The binder covered a surface of the hydrogenase expression/formation protein HypC from Alphaproteobacteria that extended from the N-terminus, across several strands and loops, onto a helix. The starting design was an 88-residue minibinder that met this surface with three helices. All structures and binding effects described here were predicted by computation, and none was measured in a laboratory.

Target sequence: MCMGIPMKVREVGFGYAVCDDRGAERIIDTMLVGEVKQDDWLLVFIDAAREVIAEEDALKIRDALKAVQLAMIGDGNLDHLFADLTNVAPAQSDK

Starting design: SRRERRRREIERVLERNARHLRDPRALAERLRRYERFAGRELDDLIEKRKRFPAASPAFDYLIEVARHRKSSIARSLDEVLRQIRAAQ

Backbone model:
């Protein structure tokens, strides 16, 4: 299960975008989004973008995701809901 | 290579998009799945908020975002379903 994750667009194609997810390249389906430009921020849900968002909103979402992740890690309770926030496989944390 | 893997991923996305454009019922089913996922995401956030009250402001913001997303998906699904009915 995946939350909406903000990703910055590196490169635009027809019906897809090459995005940066914390340094990793992701190919995101943009079929259901209007115009997308380089350096836009997309709110990615699963493997597809649902909307272009302002950078300010993307940073707020990213900060909120980090805050909830830290609170949950502090209790040693990692949930699959937030698995995409980490660079490691979910559900198998040794914490 | 990275270029080859990137190209293959792009091709997969384009093939899926072409299928959904040819078959609006398949697109509607994909949107139904997304709506169910969005509903579970919203419910999970609401439940997690109760367990981690120190992060309540962050959860409240993410819940607002999740409500918007779920509503947006529902509207897109309704539009596709109307188009399917109009074509019959």
């Amino acid at each position: 299960m995946c939350m909406g994750i903000p990703m910055k667009v590196r490169e635009v194609g027809f019906g897809y975008a090459v995005c940066d997810d914390r340094g990793a390249e992701r190919i995101i389906d943009t079929m259901l989004v209007g115009e997308v430009k380089q350096d836009d921020w997309l709110l990615v849900f699963i493997d597809a973008a649902r909307e272009v968002i302002a950078e300010e909103d993307a940073l707020k979402i990213r900060d909120a995701l980090k805050a909830v992740q830290l609170a949950m890690i502090g209790d040693g309770n990692l949930d699959h809901l937030f698995a995409d926030l980490t660079n490691v496989a979910p559900a198998q944390s040794d914490k | 290579s990275r270029r080859e893997r990137r190209r293959r991923e792009i091709e997969r996305v384009l093939e899926r998009n072409a299928r959904h454009l040819r078959d609006p019922r398949a697109l509607a089913e994909r949107l139904r799945r997304y709506e169910r996922f969005a509903g579970r995401e919203l419910d999970d956030l609401i439940e997690k908020r109760k367990r981690f009250p120190a992060a309540s402001p962050a959860f409240d913001y993410l819940i607002e975002v999740a409500r918007h997303r779920k509503s947006s998906i529902a509207r897109s699904l309704d539009e596709v379903l109307r188009q399917i009915r109009a074509a019959q």

Each variant was compared with the parent sequence, the best design up to that point. Mutated positions always belong to the binder.

## Variant 1

With alanine in place of Leu45 and lysine in place of Ile73, predicted binding went down. Leu45, in helix 2, had rested against target Met3, which alanine scarcely reached. In helix 3, lysine failed to keep the hold of Ile73 on target Phe45 and Arg50. Either loss of nonpolar packing could have contributed.

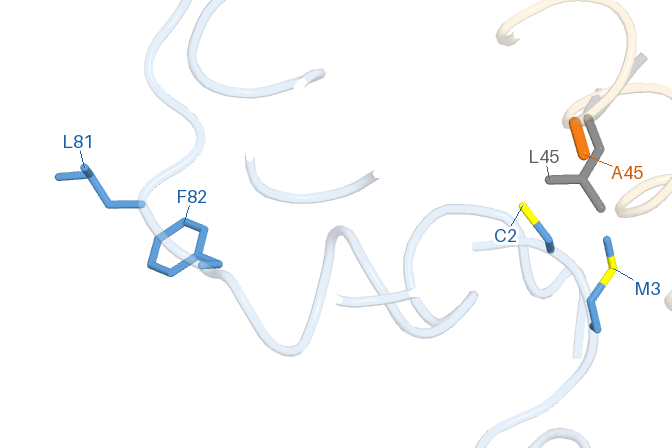
Alanine in place of Leu45 near target Cys2 and Met3, with the old side chain gray, the new one orange and target residues blue. The close-ups each come from a single predicted structure, whose polar contacts are dashed; a bond that most other predictions lack is treated as absent in the text.

## Variant 2

On computational assessment, aspartate in place of Tyr34 and leucine in place of Lys48 seemed to help binding. Aspartate gave up the tyrosine's hydrogen bond to target Asp47 and most of its packing on target Phe45, Ile46 and Ala48. Further along helix 2, leucine kept target Met72 and added target Leu78 and Phe82, plausibly suiting that hydrophobic patch better than lysine. Both mutations were carried forward, their separate effects unknown.

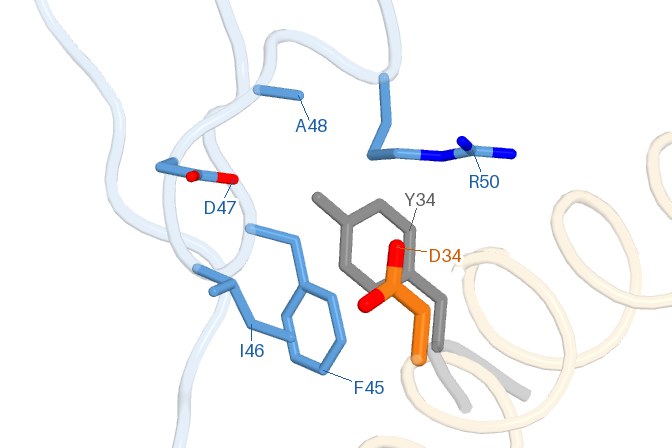
Aspartate in place of Tyr34, with target Phe45, Ile46, Asp47 and Arg50.

## Variant 3

Introducing tyrosine in place of Phe37 and aspartate in place of Ser72 gave no shift in predicted binding. Tyrosine preserved the ring's packing on target Phe45 and Ile46 and added target Cys2, while aspartate formed a salt bridge with target Arg50. Losses elsewhere, including binder Leu21 against target Met31, may have offset these additions. The parent sequence was kept.

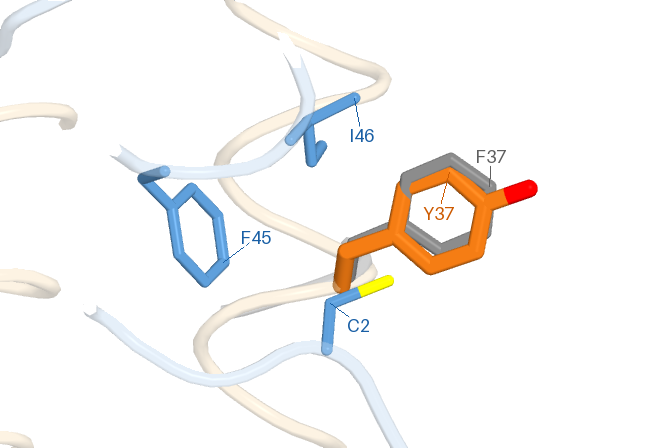
Tyrosine in place of Phe37, with target Cys2, Phe45 and Ile46.

## Variant 4

The variant with tryptophan in place of Arg6 and valine in place of Leu45 showed a large loss in computed affinity. It could not be placed reliably on the target, so its contacts were unknown. Arg6, in helix 1, had formed salt bridges with target Glu11 and Glu25, which tryptophan cannot do, and Leu45 had covered target Met1 and Met3.

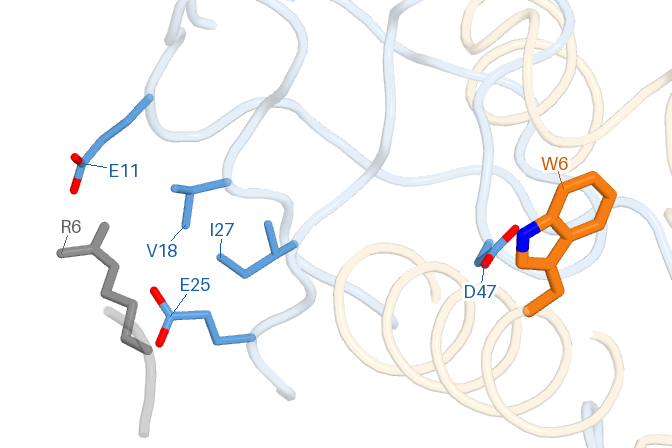
Tryptophan in place of Arg6, overlaid on the earlier design's pose, with target Glu11 and Glu25.

## Variant 5

When the parent sequence received glutamine in place of Arg16, arginine in place of Leu21, and phenylalanine in place of both Leu45 and Ala58, predicted binding declined sharply. Glutamine lost the salt bridge to target Asp47, and the new arginine only grazed target Met31. Phenylalanine at 45 retained target Met1 and Met3, and at 58 it reached beyond target Ala64 to Ala67, Leu81, Phe82 and Leu85. The added packing apparently could not compensate for the losses in helix 1.

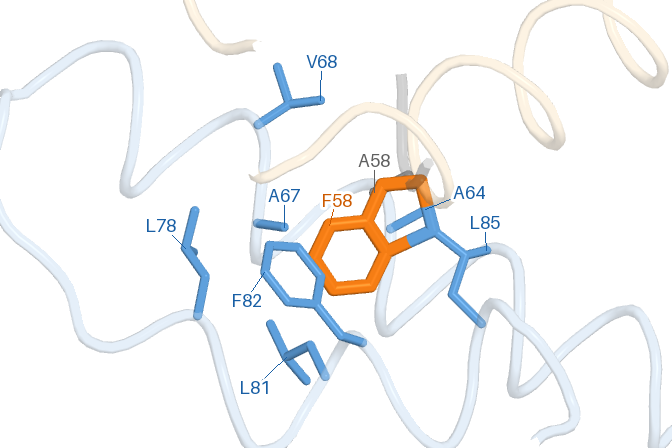
Phenylalanine in place of Ala58, with target Ala64, Ala67, Leu81, Phe82 and Leu85.

## Variant 6

With tryptophan in place of Ser72, modelled binding went down. Serine had only brushed target Arg50, whereas tryptophan lay against target Leu32 and Arg50. Binder Arg30 now sat close to that target arginine, and binder Leu27 left target Met31. The bulky ring may have disturbed its surroundings and brought like charges together.

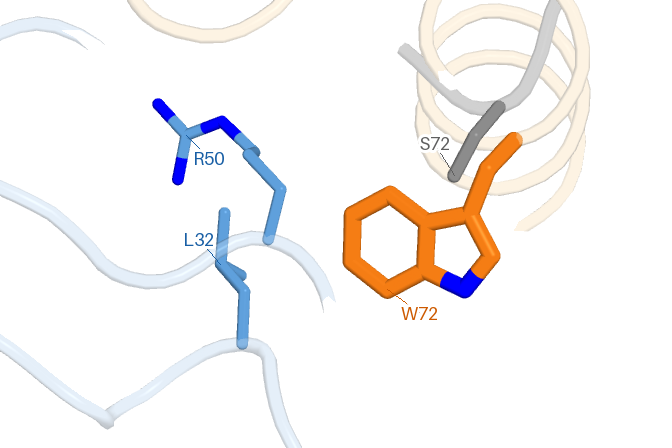
Tryptophan in place of Ser72, with target Leu32 and Arg50.

## Variant 7

In the predictions, histidine in place of Arg6, phenylalanine in place of Leu48, leucine in place of Ala58 and glycine in place of Ser72 seemed to hurt binding severely. No dependable binding arrangement emerged. Histidine, shorter and mostly uncharged, was unlikely to replace arginine at target Glu11 and Glu25, and glycine tends to weaken helices, but no single cause could be assigned.

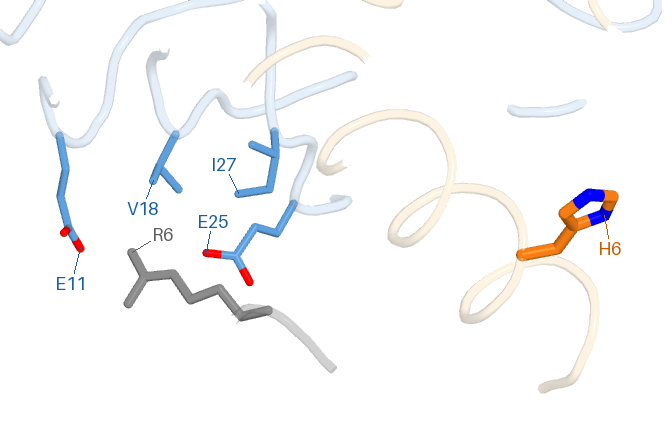
Histidine in place of Arg6, overlaid on the earlier design's pose, with target Glu11 and Glu25.

## Variant 8

Introducing threonine in place of Val13, proline in place of Leu21, lysine in place of Leu31 and glutamine in place of Leu45 gave a steep decline in expected binding. The position of the binder became uncertain. Val13 had lain against target Asp29, Leu21 against target Met31, and Leu45 against target Met1 and Met3, while Leu31 had been marginal. Added polarity may have spoiled this packing, and proline may have distorted helix 1.

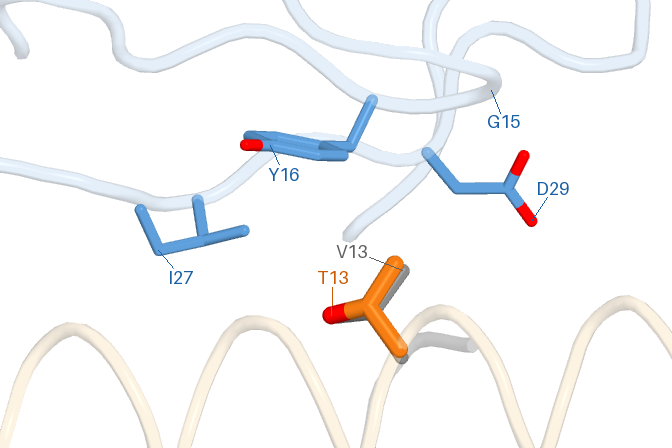
Threonine in place of Val13, with target Tyr16, Ile27 and Asp29.

## Variant 9

The variant with leucine in place of Arg6, isoleucine in place of Leu48, and tyrosine in place of both Ala58 and Phe59 showed a large loss in predicted affinity. Leucine touched target Ile27 but forfeited the salt bridges to target Glu11 and Glu25, a likely cost. Isoleucine kept target Leu78 but traded target Met72 and Phe82 for Leu81. The tyrosines preserved the contacts with target Ala64 and Val68 and added target Ala67.

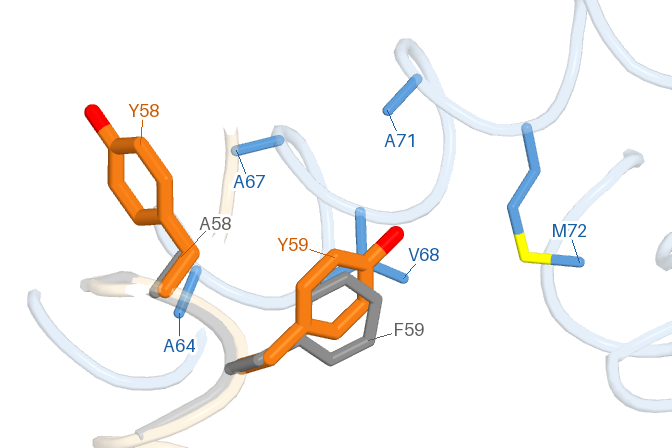
Tyrosine in place of Ala58 and Phe59, with target Ala64, Ala67 and Val68.

## Variant 10

When methionine in place of Arg16 and asparagine in place of Asp34 were introduced, computed binding declined sharply. Methionine lost the salt bridge to target Asp47 and merely skimmed target Asp29. Asparagine, like aspartate, stayed at the fringe of target Phe45 and Ile46, so the missing positive charge seemed the likelier cause.

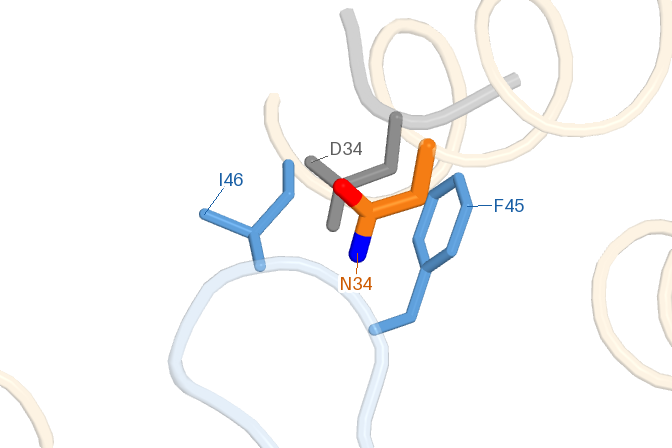
Asparagine in place of Asp34, with target Phe45 and Ile46.

## Variant 11

With lysine in place of Arg51, serine in place of Phe52, threonine in place of Arg69 and arginine in place of Ser76, predicted binding stayed about level. Positions 51 and 76 had little target contact before or after. Threonine kept target Phe45 but released target Arg50. Serine shed most of the packing of Phe52 on target Ala71, Met72 and Leu78, suggesting that this loop residue was dispensable. The parent sequence was retained.

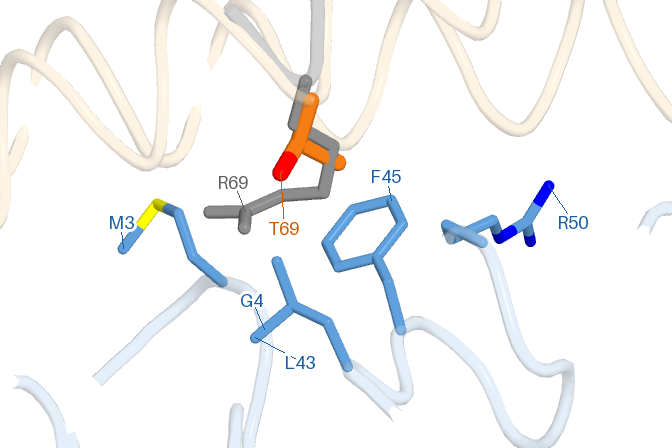
Threonine in place of Arg69, with target Leu43, Phe45 and Arg50.

## Variant 12

By computation, alanine in place of Arg16 seemed to hurt binding greatly. The salt bridge to target Asp47 disappeared, as did the packing of binder Leu27 on target Met31 and binder Glu41 on target Cys2. This single mutation suggested that the charge pair anchored the wider interface, and its loss could also account for variants 5 and 10.

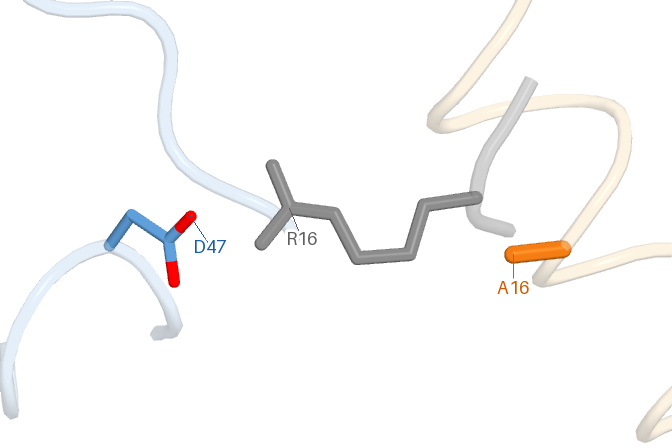
Alanine in place of Arg16, with target Asp47.

## Variant 13

Introducing glutamine in place of Leu14 gave an improvement in predicted binding. Glutamine kept the leucine's packing on target Tyr16 and added a hydrogen bond to the backbone of target Phe14. Its amide probably supplied a partner that leucine could not offer this loop. The mutation was carried forward.

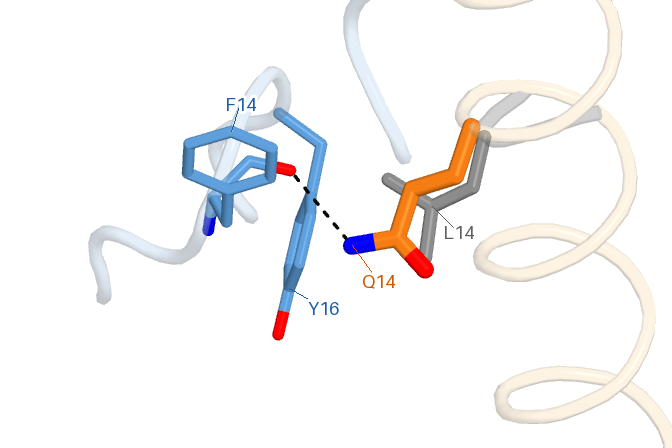
Glutamine in place of Leu14, with target Phe14 and Tyr16.

## Variant 14

The variant with glutamate in place of Gln14, isoleucine in place of Phe37, aspartate in place of Glu41 and alanine in place of Ile73 showed a loss in modelled affinity. Glutamate, lacking the amide donor, lost the hydrogen bond to target Phe14. Position 37 withdrew from target Phe45 and Ile46, and position 73 from target Phe45 and Arg50. Together these losses presumably outweighed the aspartate's new hydrogen bond to the backbone of target Cys2.

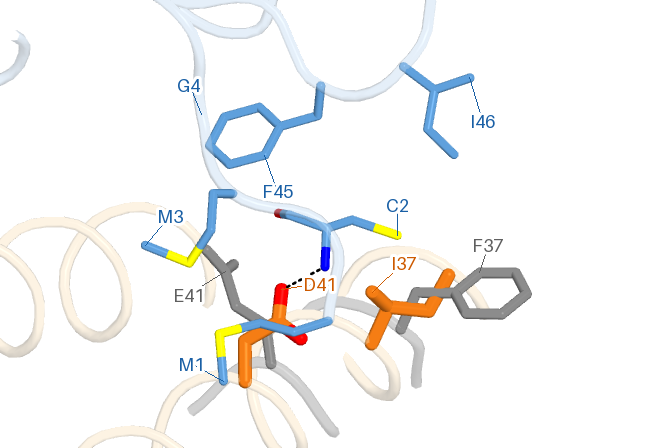
Aspartate in place of Glu41 and isoleucine in place of Phe37, with target Cys2, Phe45 and Ile46.

## Variant 15

When the parent sequence received methionine in place of Asn17, valine in place of Leu21, arginine in place of Glu41 and tyrosine in place of Arg69, predicted binding declined sharply. Methionine exchanged hydrogen bonds to target Asp29 and the Gly15 backbone for packing alone, possibly a poor trade at this polar spot. Valine hardly reached target Met31, and arginine lost target Met1. Tyrosine lay on target Phe45 and Arg50, while binder Ile73 left that phenylalanine.

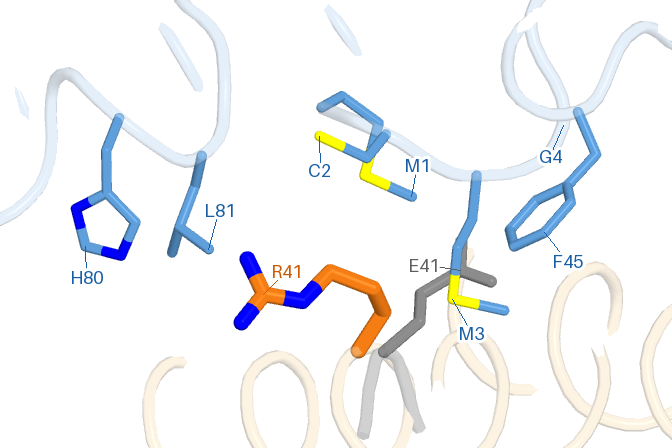
Arginine in place of Glu41, with target Met1, Cys2 and Met3.

## Variant 16

With isoleucine in place of Val13, threonine in place of His68, isoleucine in place of Arg69 and asparagine in place of Ser76, computed binding went up. Ile13 added target Ile27 to its contact with target Asp29, and Ile69 added target Leu43 to Phe45. Thr68 and Asn76 gave up hydrogen bonds to target Glu51 and Arg50, instead resting against target Glu51 and Leu32. Binder Arg16 gained a salt bridge to target Asp29. Fuller hydrophobic coverage may have helped, although no mutation was tested alone. All four were carried forward.

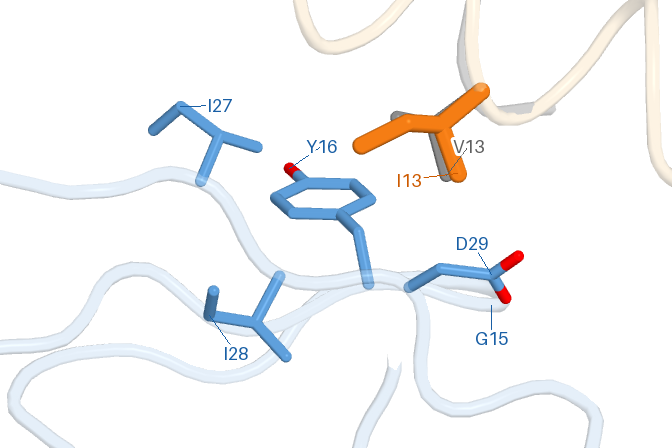
Isoleucine in place of Val13, with target Ile27 and Asp29.

## Variant 17

In the predictions, asparagine in place of Arg6, tryptophan in place of Glu41, and leucine in place of both Asp44 and Val65 seemed to hurt binding. Asparagine hydrogen-bonded to target Glu25, perhaps only partly replacing the salt bridges to target Glu11 and Glu25. Tryptophan kept target Met3 but lost Cys2, and position 44 left target Met1. Leu65 matched the valine's packing on target Leu43 and Ile61.

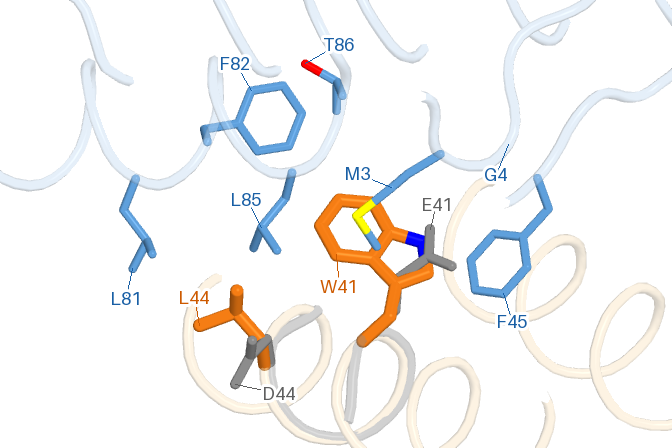
Tryptophan in place of Glu41 and leucine in place of Asp44, with target Met3, Gly4 and Phe45.

## Variant 18

Introducing lysine in place of Arg16, tyrosine in place of Arg30, alanine in place of Phe52 and methionine in place of Leu62 gave no shift in expected binding. Lysine preserved the salt bridges to target Asp29 and Asp47, suggesting that charge was what position 16 required. Tyrosine replaced the salt bridges of Arg30 to those aspartates with a hydrogen bond to target Asp47, and removed a positive charge near target Arg50. Alanine lost most of the packing at 52, while methionine kept target Ala64, Leu65 and Val68 and added Ile61. None was adopted.

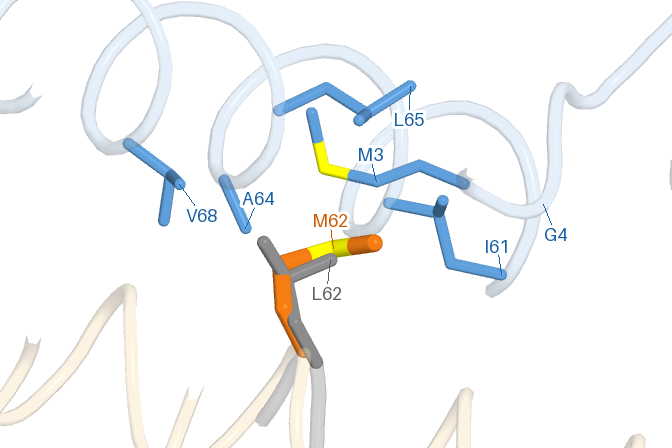
Methionine in place of Leu62, with target Ile61, Ala64, Leu65 and Val68.

## Variant 19

The variant with leucine in place of Glu9, valine in place of both Ile10 and Ile13, and aspartate in place of His20 showed essentially no change in predicted affinity. Val13 lost target Ile27, but Val10 picked it up, and Leu9 kept it while reaching target Gln92. Aspartate brought a like charge near target Asp29. Gains and losses may have cancelled, and the parent sequence stood.

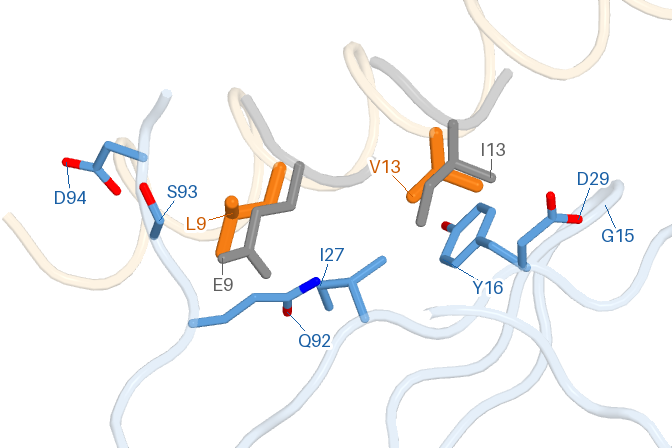
Valine in place of Ile13 and leucine in place of Glu9, with target Ile27, Asp29 and Gln92.

## Final design and target preferences

Variant 16 was the best design overall, with a confidently modelled interface and predicted binding far better than at the start. It carried Ile13, Gln14, Asp34, Leu48, Thr68, Ile69 and Asn76. In this complex, binder Asp34 formed a salt bridge with target Arg50.

Final design: SRRERRRREIERIQERNARHLRDPRALAERLRRDERFAGRELDDLIELRKRFPAASPAFDYLIEVARTIKSSIARNLDEVLRQIRAAQ

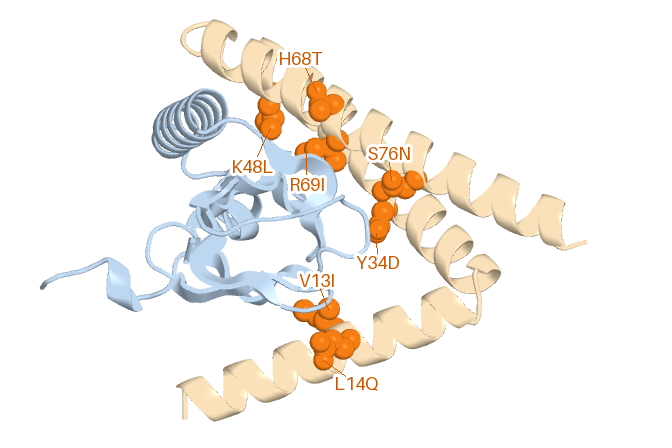
The whole final complex, with the target pale blue, the binder pale orange and side chains that differ from the start as orange spheres.

The predictions favored positive charges in helix 1 facing the target's acidic residues: arginine or lysine at binder position 16 for target Asp29 and Asp47, and arginine at 6 for target Glu11 and Glu25. They also favored glutamine at 14 for the backbone of target Phe14 and, less certainly, asparagine at 17 for target Asp29.

Elsewhere they favored nonpolar coverage, although this evidence came from combined mutations. The binder's Leu21 served target Met31, its Leu45 target Met1 and Met3, and its Leu48 target Met72, while an aromatic ring at 37 and isoleucines at 69 and 73 surrounded target Phe45. Binder positions 52 and 62 appeared tolerant of the substitutions tried.

The changes to avoid, according to the predictions, were neutralizing binder position 16, placing tryptophan at 72 and, probably, replacing Arg6, Leu45 or Ile73 or enlarging Ala58.